The target, a PRC-barrel domain-containing protein from Gammaproteobacteria bacterium TMED182: MQQGDIVSIVTISGEYVGEVSEFLSDNSIRLSNPRMILSDGKGQMGFAKGICVSGVESPEEQIFMSYVFIAETNDKVANAWKEATSQIITAPKPTLVK

The starting antibody Fv: VH: QVQLVQSGAEVKKPGSSVKVSCKASGYTSDDFIVHWVRQAPGQGLEWMGWIYTFMSFTQYNEKFKGRVTITADKSTSTAYMELSSLRSEDTAVYYCARKDGYELYWGQGTTVTVSS VL: DIQMTQSPSSLSASVGDRVTITCKASQNVRNRLAWYQQKPGKAPKSLISSASYLQSGVPSRFSGSGSGTDFTLTISSLQPEDFATYFCQQYHSDDRTFGQGTKVEIK

Co-folded model of the target and the binder:
Amino acid sequence: MQQGDIVSIVTISGEYVGEVSEFLSDNSIRLSNPRMILSDGKGQMGFAKGICVSGVESPEEQIFMSYVFIAETNDKVANAWKEATSQIITAPKPTLVK
Amino acid sequence: QVQLVQSGAEVKKPGSSVKVSCKASGYTSDDFIVHWVRQAPGQGLEWMGWIYTFMSFTQYNEKFKGRVTITADKSTSTAYMELSSLRSEDTAVYYCARKDGYELYWGQGTTVTVSS
Amino acid sequence: DIQMTQSPSSLSASVGDRVTITCKASQNVRNRLAWYQQKPGKAPKSLISSASYLQSGVPSRFSGSGSGTDFTLTISSLQPEDFATYFCQQYHSDDRTFGQGTKVEIK
């Protein structure tokens, strides 16, 4: 599990999906474009309208601390996350890094 | 190549509802994503929302304040957009756009006219 | 909402001309910008995603550039089939707004 992976994080407050931006110190991670999962337990899922009530509704990044566990996000939920974060067409992202 | 066929033009009165369908040619059992976009006469494009048939994920443009409902029937490869409490400013051509792999395919458009 | 403003709103050009259309976002949208072509009575057609990534089947005379707030669509040598209206769209935020369009007409 590495930077750039789409992961699911389980915390005491809920389950979140995002792209790994950076692994921080012990038990802490920065996710890009995180979304909180909602499930009705009856075969329907969705993304909550925000991460927290008093915070930015759709933060570009969020630090998560003291999570219970991290898992690789399954392909279908990852596709939903990509669509929710405004990816219209999948394309290789040009990289201009030094 | 996938082709999308939308339902026919509709003339509606203010306060009523319209439901536009968007059917893909050919059969598929796979989950799919469909976006809905509209275009008022002489104006630009306006995104309305999307649905992903996997677990019925949906997202809507808040401008419509819950007047839009997007649904899909995976078994018939058909998506639907219902717009309620119609107003004259809802007069537009409504397009569906379906993601198929790395391609985005557009329906032919459905003209909805709202007049008294 | 992130507002998208295109320039110019219309232009006249001849076959073979180099055409440049700009799109300005009211907020940073990184590279999450698409360009569409629409001919009268037809559905839009995707041209470019991620500011500069050319879509399948789109001629190489089309190119896109820019990041952040300022973006450009360029047609290096205008062809008869390129007379259309062009729209930009940001998909950085959930509102996924379009520009008002730029009509490219024959001179």

The site comprised a target helix carrying Lys76, Ala80 and Glu83, a strand from Met45 to Phe47, and a loop around Ser86 and Ile88. Antibody residues are marked heavy or light, unmarked residues are the target's, and numbering is sequential along each chain. Every structure and outcome here is a computed prediction, not a laboratory measurement. Each step modified the incumbent, the best design so far.

## Step 1: Heavy 31, light 34

Heavy Asp31→Phe/light Ala34→Asp replaced a salt bridge partner of Lys76 and a residue without steady contact. Of the two designs, the incumbent was predicted to bind far better. The variant could not be placed reliably; losing the charge pair may have contributed.

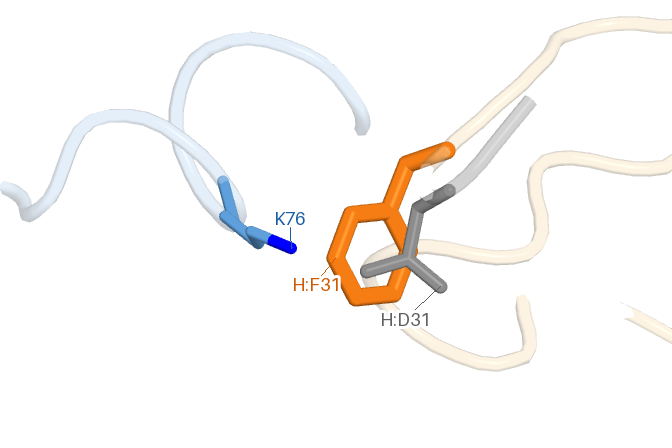
Heavy Asp31→Phe near Lys76, overlaid on the earlier pose, with the old side chain gray, the new orange and the target blue. The close-ups each come from a single predicted structure, whose polar contacts are dashed; only those that persist from model to model count as bonds in the text.

## Step 2: Heavy 54, light 91

Heavy Phe54→Leu/light Tyr91→Leu removed rings lying against Lys76 and Val77, and Gln87 and Ile88, respectively. With these substitutions, predicted binding declined. No dependable pose emerged, but leucine may have covered either surface less well.

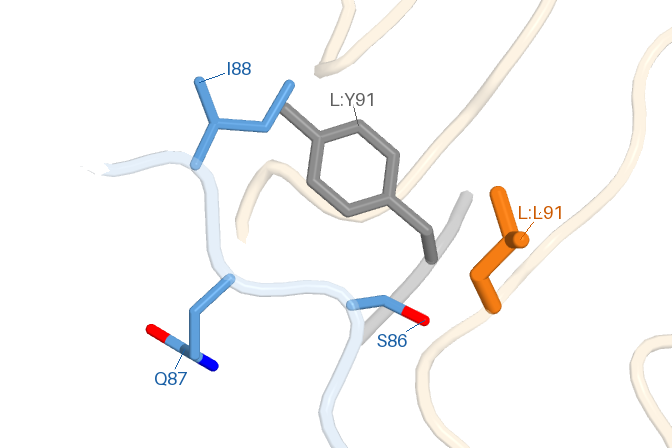
Light Tyr91→Leu beside Ser86, Gln87 and Ile88.

## Step 3: Heavy 50 and 57

Heavy Trp50→Phe/Phe57→Tyr altered one ring on Glu83 and Ala84 and another between the strand and Ala80. The pair severely compromised predicted affinity. The pose was uncertain; a smaller ring or a buried hydroxyl could have spoiled the packing.

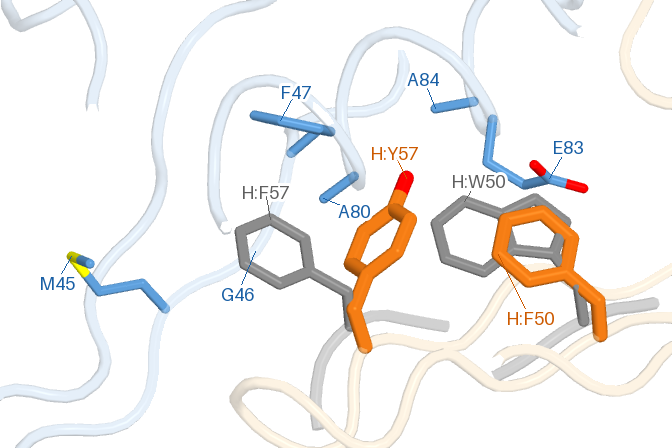
Heavy Trp50→Phe/Phe57→Tyr with Met45, Phe47, Ala80 and Glu83.

## Step 4: Heavy 54, light 53

Heavy Phe54→Trp/light Tyr53→Ile enlarged the ring on Lys76 and Val77 and removed one on Ala91 and Pro92. For predicted binding this was neutral, and the incumbent stayed. The tryptophan kept both contacts and added Met45, while the isoleucine made none steadily. Either both changes mattered little or they cancelled.

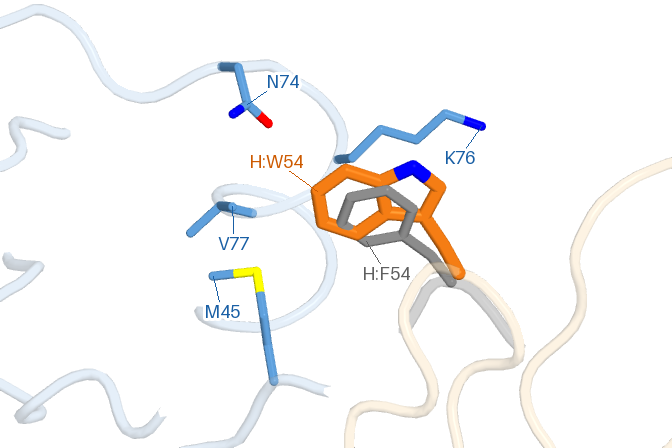
Heavy Phe54→Trp with Met45, Lys76 and Val77.

## Step 5: Heavy 55, light 91

In heavy Met55→Lys/light Tyr91→His, the methionine had lain along Gly43 to Met45, and the tyrosine along Ser86 to Ile88. The better predicted binder was the variant, which became the incumbent.

The lysine kept a backbone hydrogen bond to Met45, the histidine retained only Ile88, and heavy Ser56 gained contact with Gln44. Lysine may suit this strand edge because it can pack with its stem and leave its charge in water.

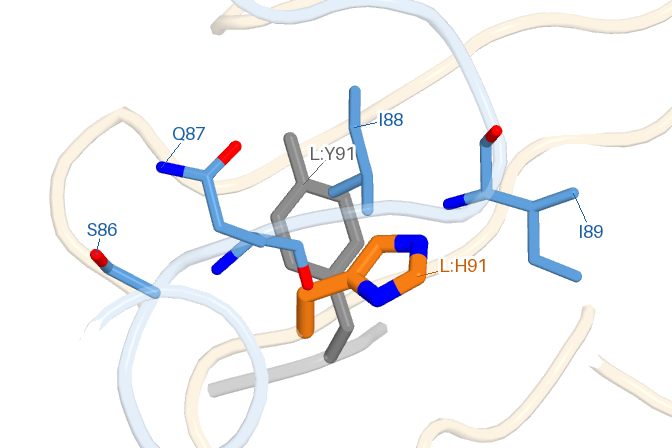
Light Tyr91→His beside Ser86 to Ile89.

## Step 6: Heavy 54, light 96

Heavy Phe54→Leu/light Arg96→Pro replaced the ring on Lys76 and Val77 and an arginine bonded to the backbone of Glu83 and Ala84. On their introduction, modelled binding declined sharply. No reliable pose remained. Proline cannot donate those hydrogen bonds, which probably compounded the ring's loss.

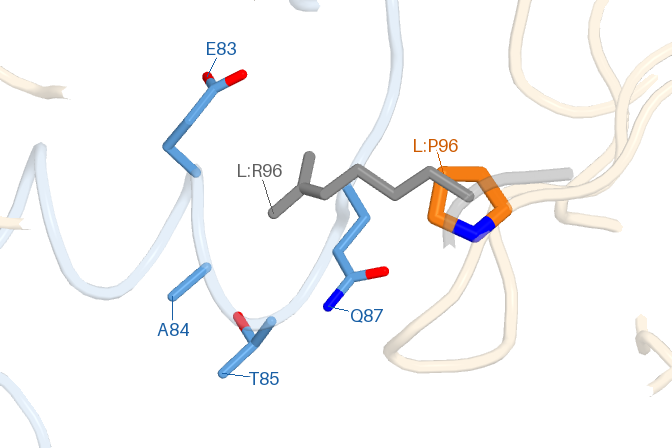
Light Arg96→Pro near Glu83 and Ala84.

## Step 7: Heavy 99, light 91

Heavy Lys99→Arg/light His91→Tyr changed the salt bridge partner of Glu83 and reverted a residue touching Ile88. The pair spared predicted affinity but was not kept. Arginine preserved the bridge and reached Ile88, while the tyrosine's backbone bonded to Ser86. Either positive side chain apparently served Glu83.

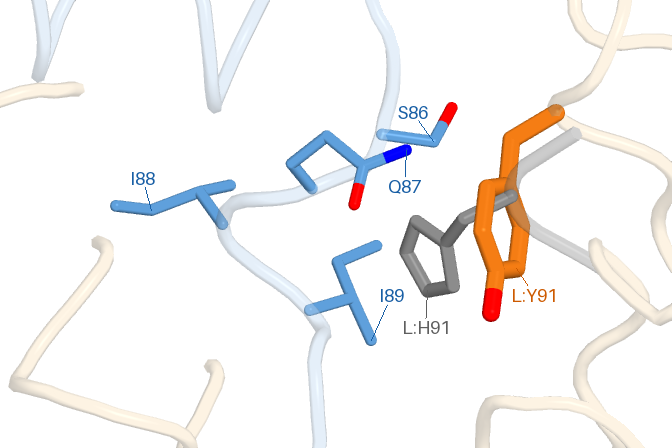
Light His91→Tyr beside Ser86 to Ile89.

## Step 8: Heavy 50 and 52

Heavy Trp50→Phe/Tyr52→Met changed two aromatics that together covered the helix from Lys76 to Ala84. For predicted binding, this was highly detrimental, and the variant had no trustworthy pose. A second large loss involving heavy Phe50 suggested, without proving, that the larger ring mattered.

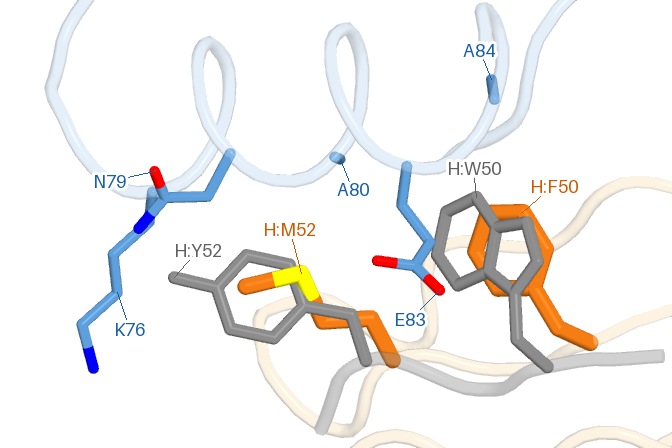
Heavy Trp50→Phe/Tyr52→Met with Lys76, Asn79, Ala80 and Glu83.

## Step 9: Heavy 54 and 57, light 49

Heavy Phe54→Thr/heavy Phe57→Trp/light Ser49→Ala altered the rings on Lys76 and the strand, plus a serine grazing Ile88 and Thr90. The incumbent was by far the better predicted binder. Without a credible pose the cause was unclear, though threonine offers the helix much less surface than phenylalanine.

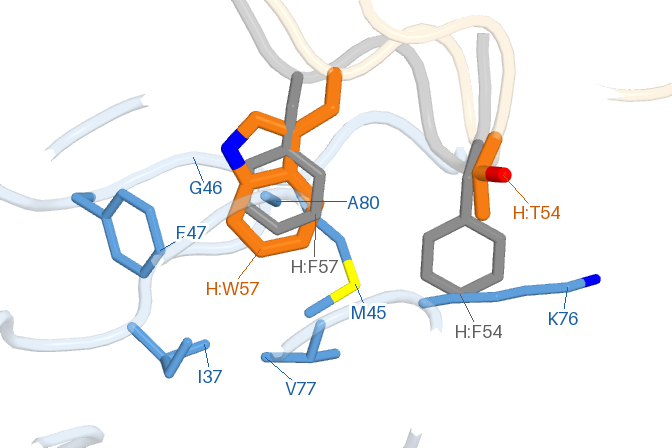
Heavy Phe54→Thr/Phe57→Trp with Met45, Phe47, Lys76 and Val77.

## Step 10: Heavy 54 and 99

Heavy Phe54→Pro/Lys99→His replaced the ring on Lys76 and Val77 and the charge facing Glu83. With both in place, predicted binding fell steeply. Proline kept only Lys76, histidine merely brushed Glu83, and heavy Lys55 lost its backbone bond to Met45. Being mostly uncharged, histidine probably could not sustain the salt bridge.

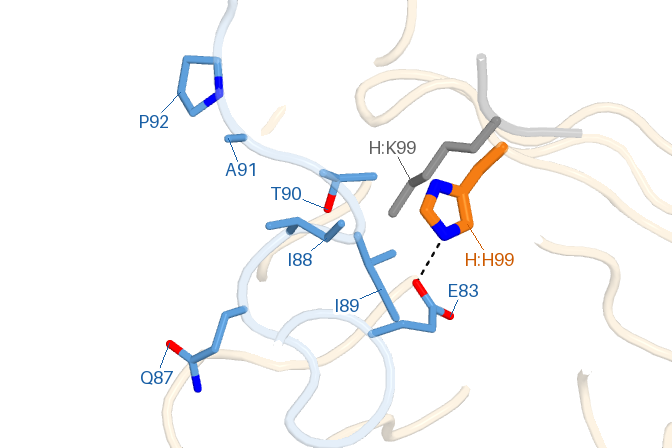
Heavy Lys99→His with Glu83, Ile88 and Ile89.

## Step 11: Heavy 102, light 50

Heavy Tyr102→Glu/light Ser50→Phe changed two marginal contacts, the first with Ala91 and Pro92, the second with Ile88. The pair boosted predicted affinity and was carried forward.

In a shifted pose, the phenylalanine lay across Ser86 to Ile88, the glutamate had no steady partner, and light Asp94 lost its salt bridge to Arg35. Added loop packing was one possible explanation, but neither substitution was tested alone.

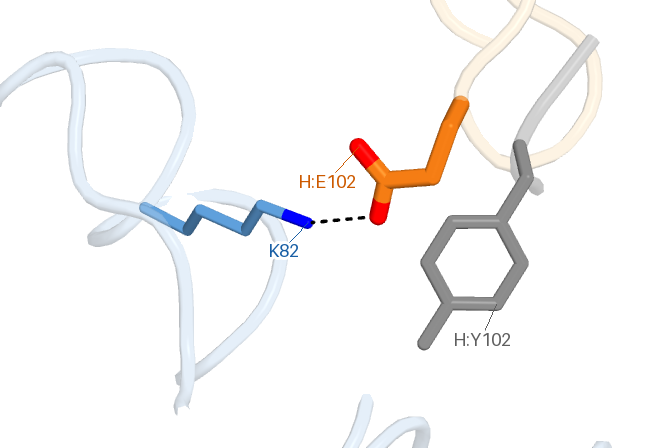
Heavy Tyr102→Glu with Lys82, the old binder overlaid on the new pose.

## Step 12: Heavy 56, 57 and 59

In heavy Ser56→Asp/Phe57→Val/Gln59→Glu, the old residues respectively touched Gln44, spanned strand and helix, and grazed Ala84. The combination was detrimental to predicted binding. The pose moved and both acids made contacts, but valine lost Gly46 and Val77, probably underfilling the space.

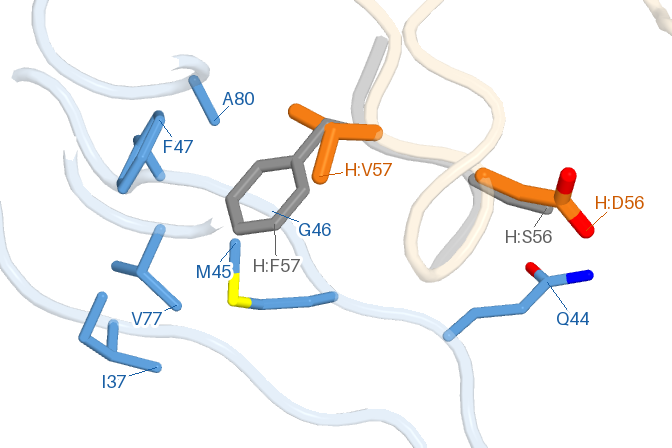
Heavy Ser56→Asp/Phe57→Val with Gln44 to Phe47, Val77 and Ala80.

## Step 13: Heavy 57, 58 and 99

Heavy Phe57→Trp/Thr58→Val/Lys99→Arg changed that same spanning ring, a threonine without steady contact, and the partner of Glu83. Of the two designs, the variant was predicted to bind better, and it became the incumbent.

Tryptophan added Ile37, valine touched Gln44 and formed a backbone bond to Met45, and arginine kept the salt bridge. Fuller packing and valine's preference for strands plausibly helped. Heavy Trp57 had also appeared in step 9, so that loss probably reflected its companions or the earlier background.

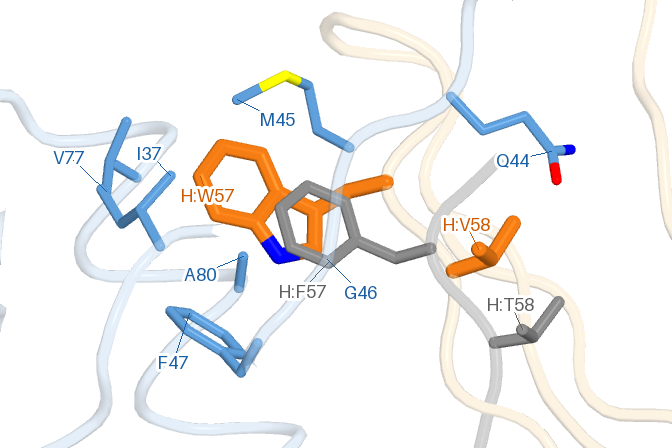
Heavy Phe57→Trp/Thr58→Val with Ile37, Gln44, Met45 and Phe47.

## Step 14: Light 50 and 91

Light Phe50→Ser/His91→Thr removed the ring on Ser86 to Ile88 and a histidine bonded to Ser86. Predicted binding held steady, and the incumbent stayed. Serine scarcely reached Ile88, while threonine kept both hydrogen bonds to Ser86. Light Phe50 thus seemed dispensable here, a caution against crediting it for step 11.

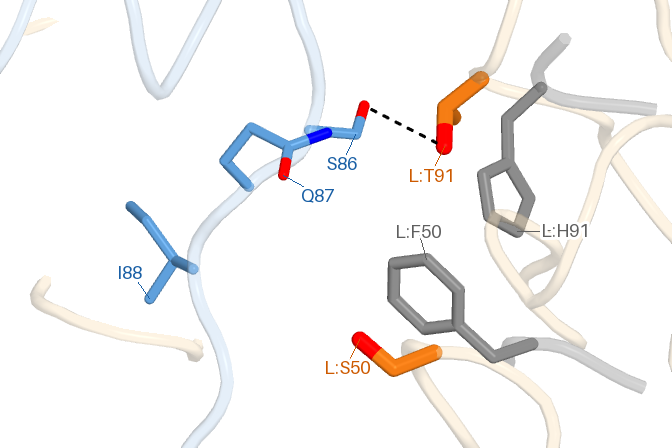
Light Phe50→Ser/His91→Thr beside Ser86 to Ile88.

## Step 15: Heavy 54, light 94

Heavy Phe54→Asp/light Asp94→Glu replaced the ring on Lys76 and Val77 and an acid skimming Lys49 and Ser58. The pair greatly compromised predicted affinity. Aspartate formed a salt bridge with Lys76 and glutamate touched Lys49, but the pose shifted and heavy Lys55 left Met45. A new charge pair apparently could not replace nonpolar packing and backbone pairing.

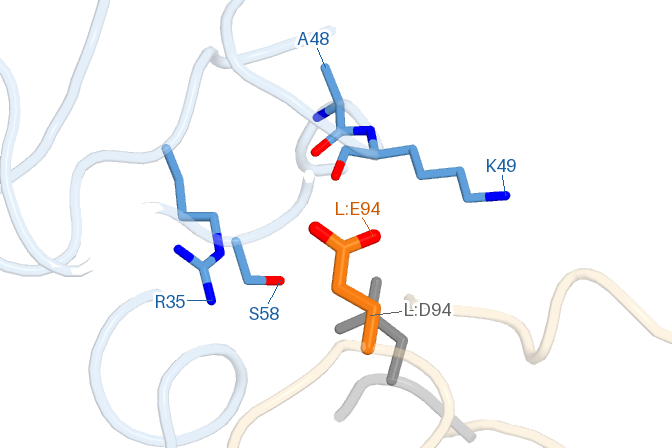
Light Asp94→Glu with Arg35, Lys49 and Ser58.

## Step 16: Heavy 27 and 101

Heavy Tyr27→Met/Gly101→Lys changed a tyrosine without steady contact and a glycine just reaching Ile89. The pair was neutral for predicted binding and was dropped. Methionine found no partner and lysine only brushed Ile88, suggesting that both positions were peripheral.

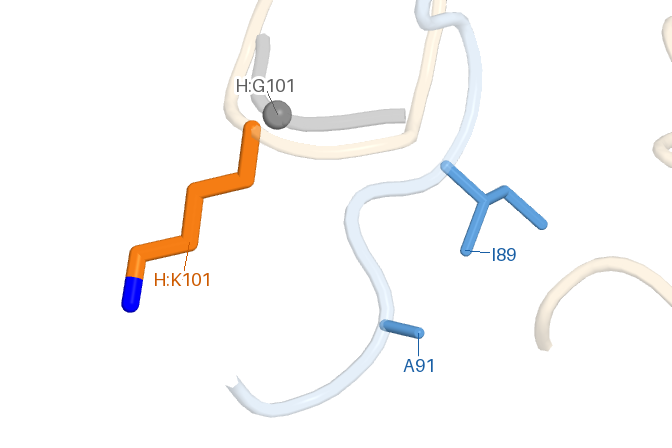
Heavy Gly101→Lys near Ile89 and Ala91.

## Step 17: Heavy 52 and 58

In heavy Tyr52→Ile/Val58→Asn, the tyrosine had covered Lys76, Asn79 and Ala80, hydrogen bonding to Asn79, and the valine had paired with Met45. The better predicted binder, by a wide margin, was the incumbent. Isoleucine retained only Ala80, asparagine hardly met the strand, and heavy Ser56, Tyr60 and Ile70 lost hydrogen bonds to Met45 or Gln44. The holds on helix and strand probably weakened together.

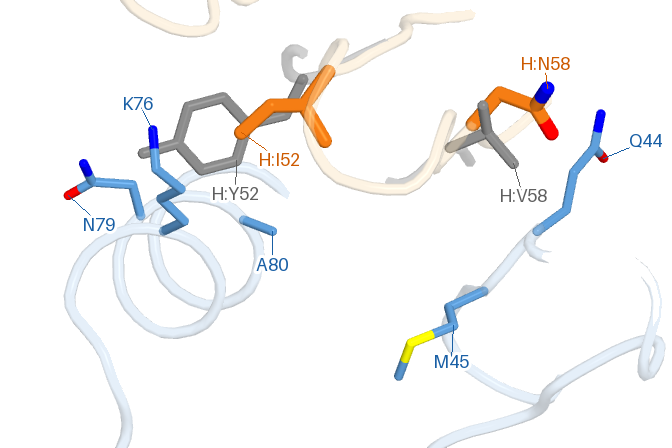
Heavy Tyr52→Ile/Val58→Asn with Gln44, Met45, Asn79 and Ala80.

## What the predictions favored

The best design came from step 13 and was predicted to bind far better than the start. It carried heavy Met55→Lys/Phe57→Trp/Thr58→Val/Lys99→Arg/Tyr102→Glu and light Ser50→Phe/Tyr91→His.

Its sequence: VH: QVQLVQSGAEVKKPGSSVKVSCKASGYTSDDFIVHWVRQAPGQGLEWMGWIYTFKSWVQYNEKFKGRVTITADKSTSTAYMELSSLRSEDTAVYYCARRDGEELYWGQGTTVTVSS VL: DIQMTQSPSSLSASVGDRVTITCKASQNVRNRLAWYQQKPGKAPKSLISFASYLQSGVPSRFSGSGSGTDFTLTISSLQPEDFATYFCQQHHSDDRTFGQGTKVEIK

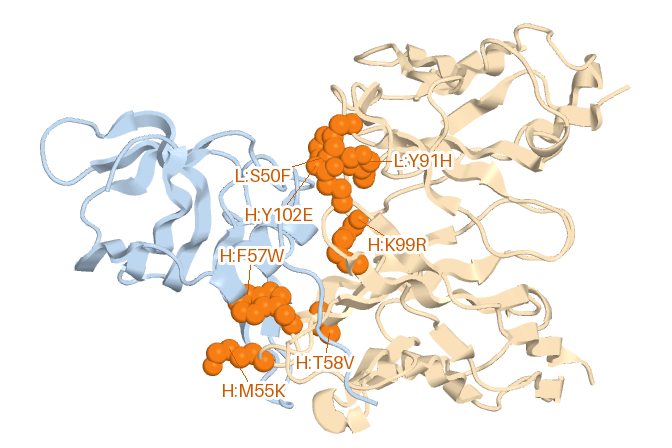
The final complex, with the target pale blue, the binder pale orange and side chains that differ from the start as orange spheres.

The predictions favored large aromatics against the helix and strand: heavy Trp50, Tyr52 and Trp57, with phenylalanine or tryptophan at heavy 54. They also favored backbone pairing of heavy Lys55, Ser56 and Val58 with Met45, lysine or arginine at heavy 99 facing Glu83, and light Arg96 bonding to the helix backbone. Light 50 and 91 accepted more variety.

Changes to avoid were shrinking those heavy-chain aromatics, disturbing the strand pairing, and removing the charges that faced Glu83 and Lys76 (heavy 99 and Asp31). Because substitutions always came in groups, each single-position preference remained an inference.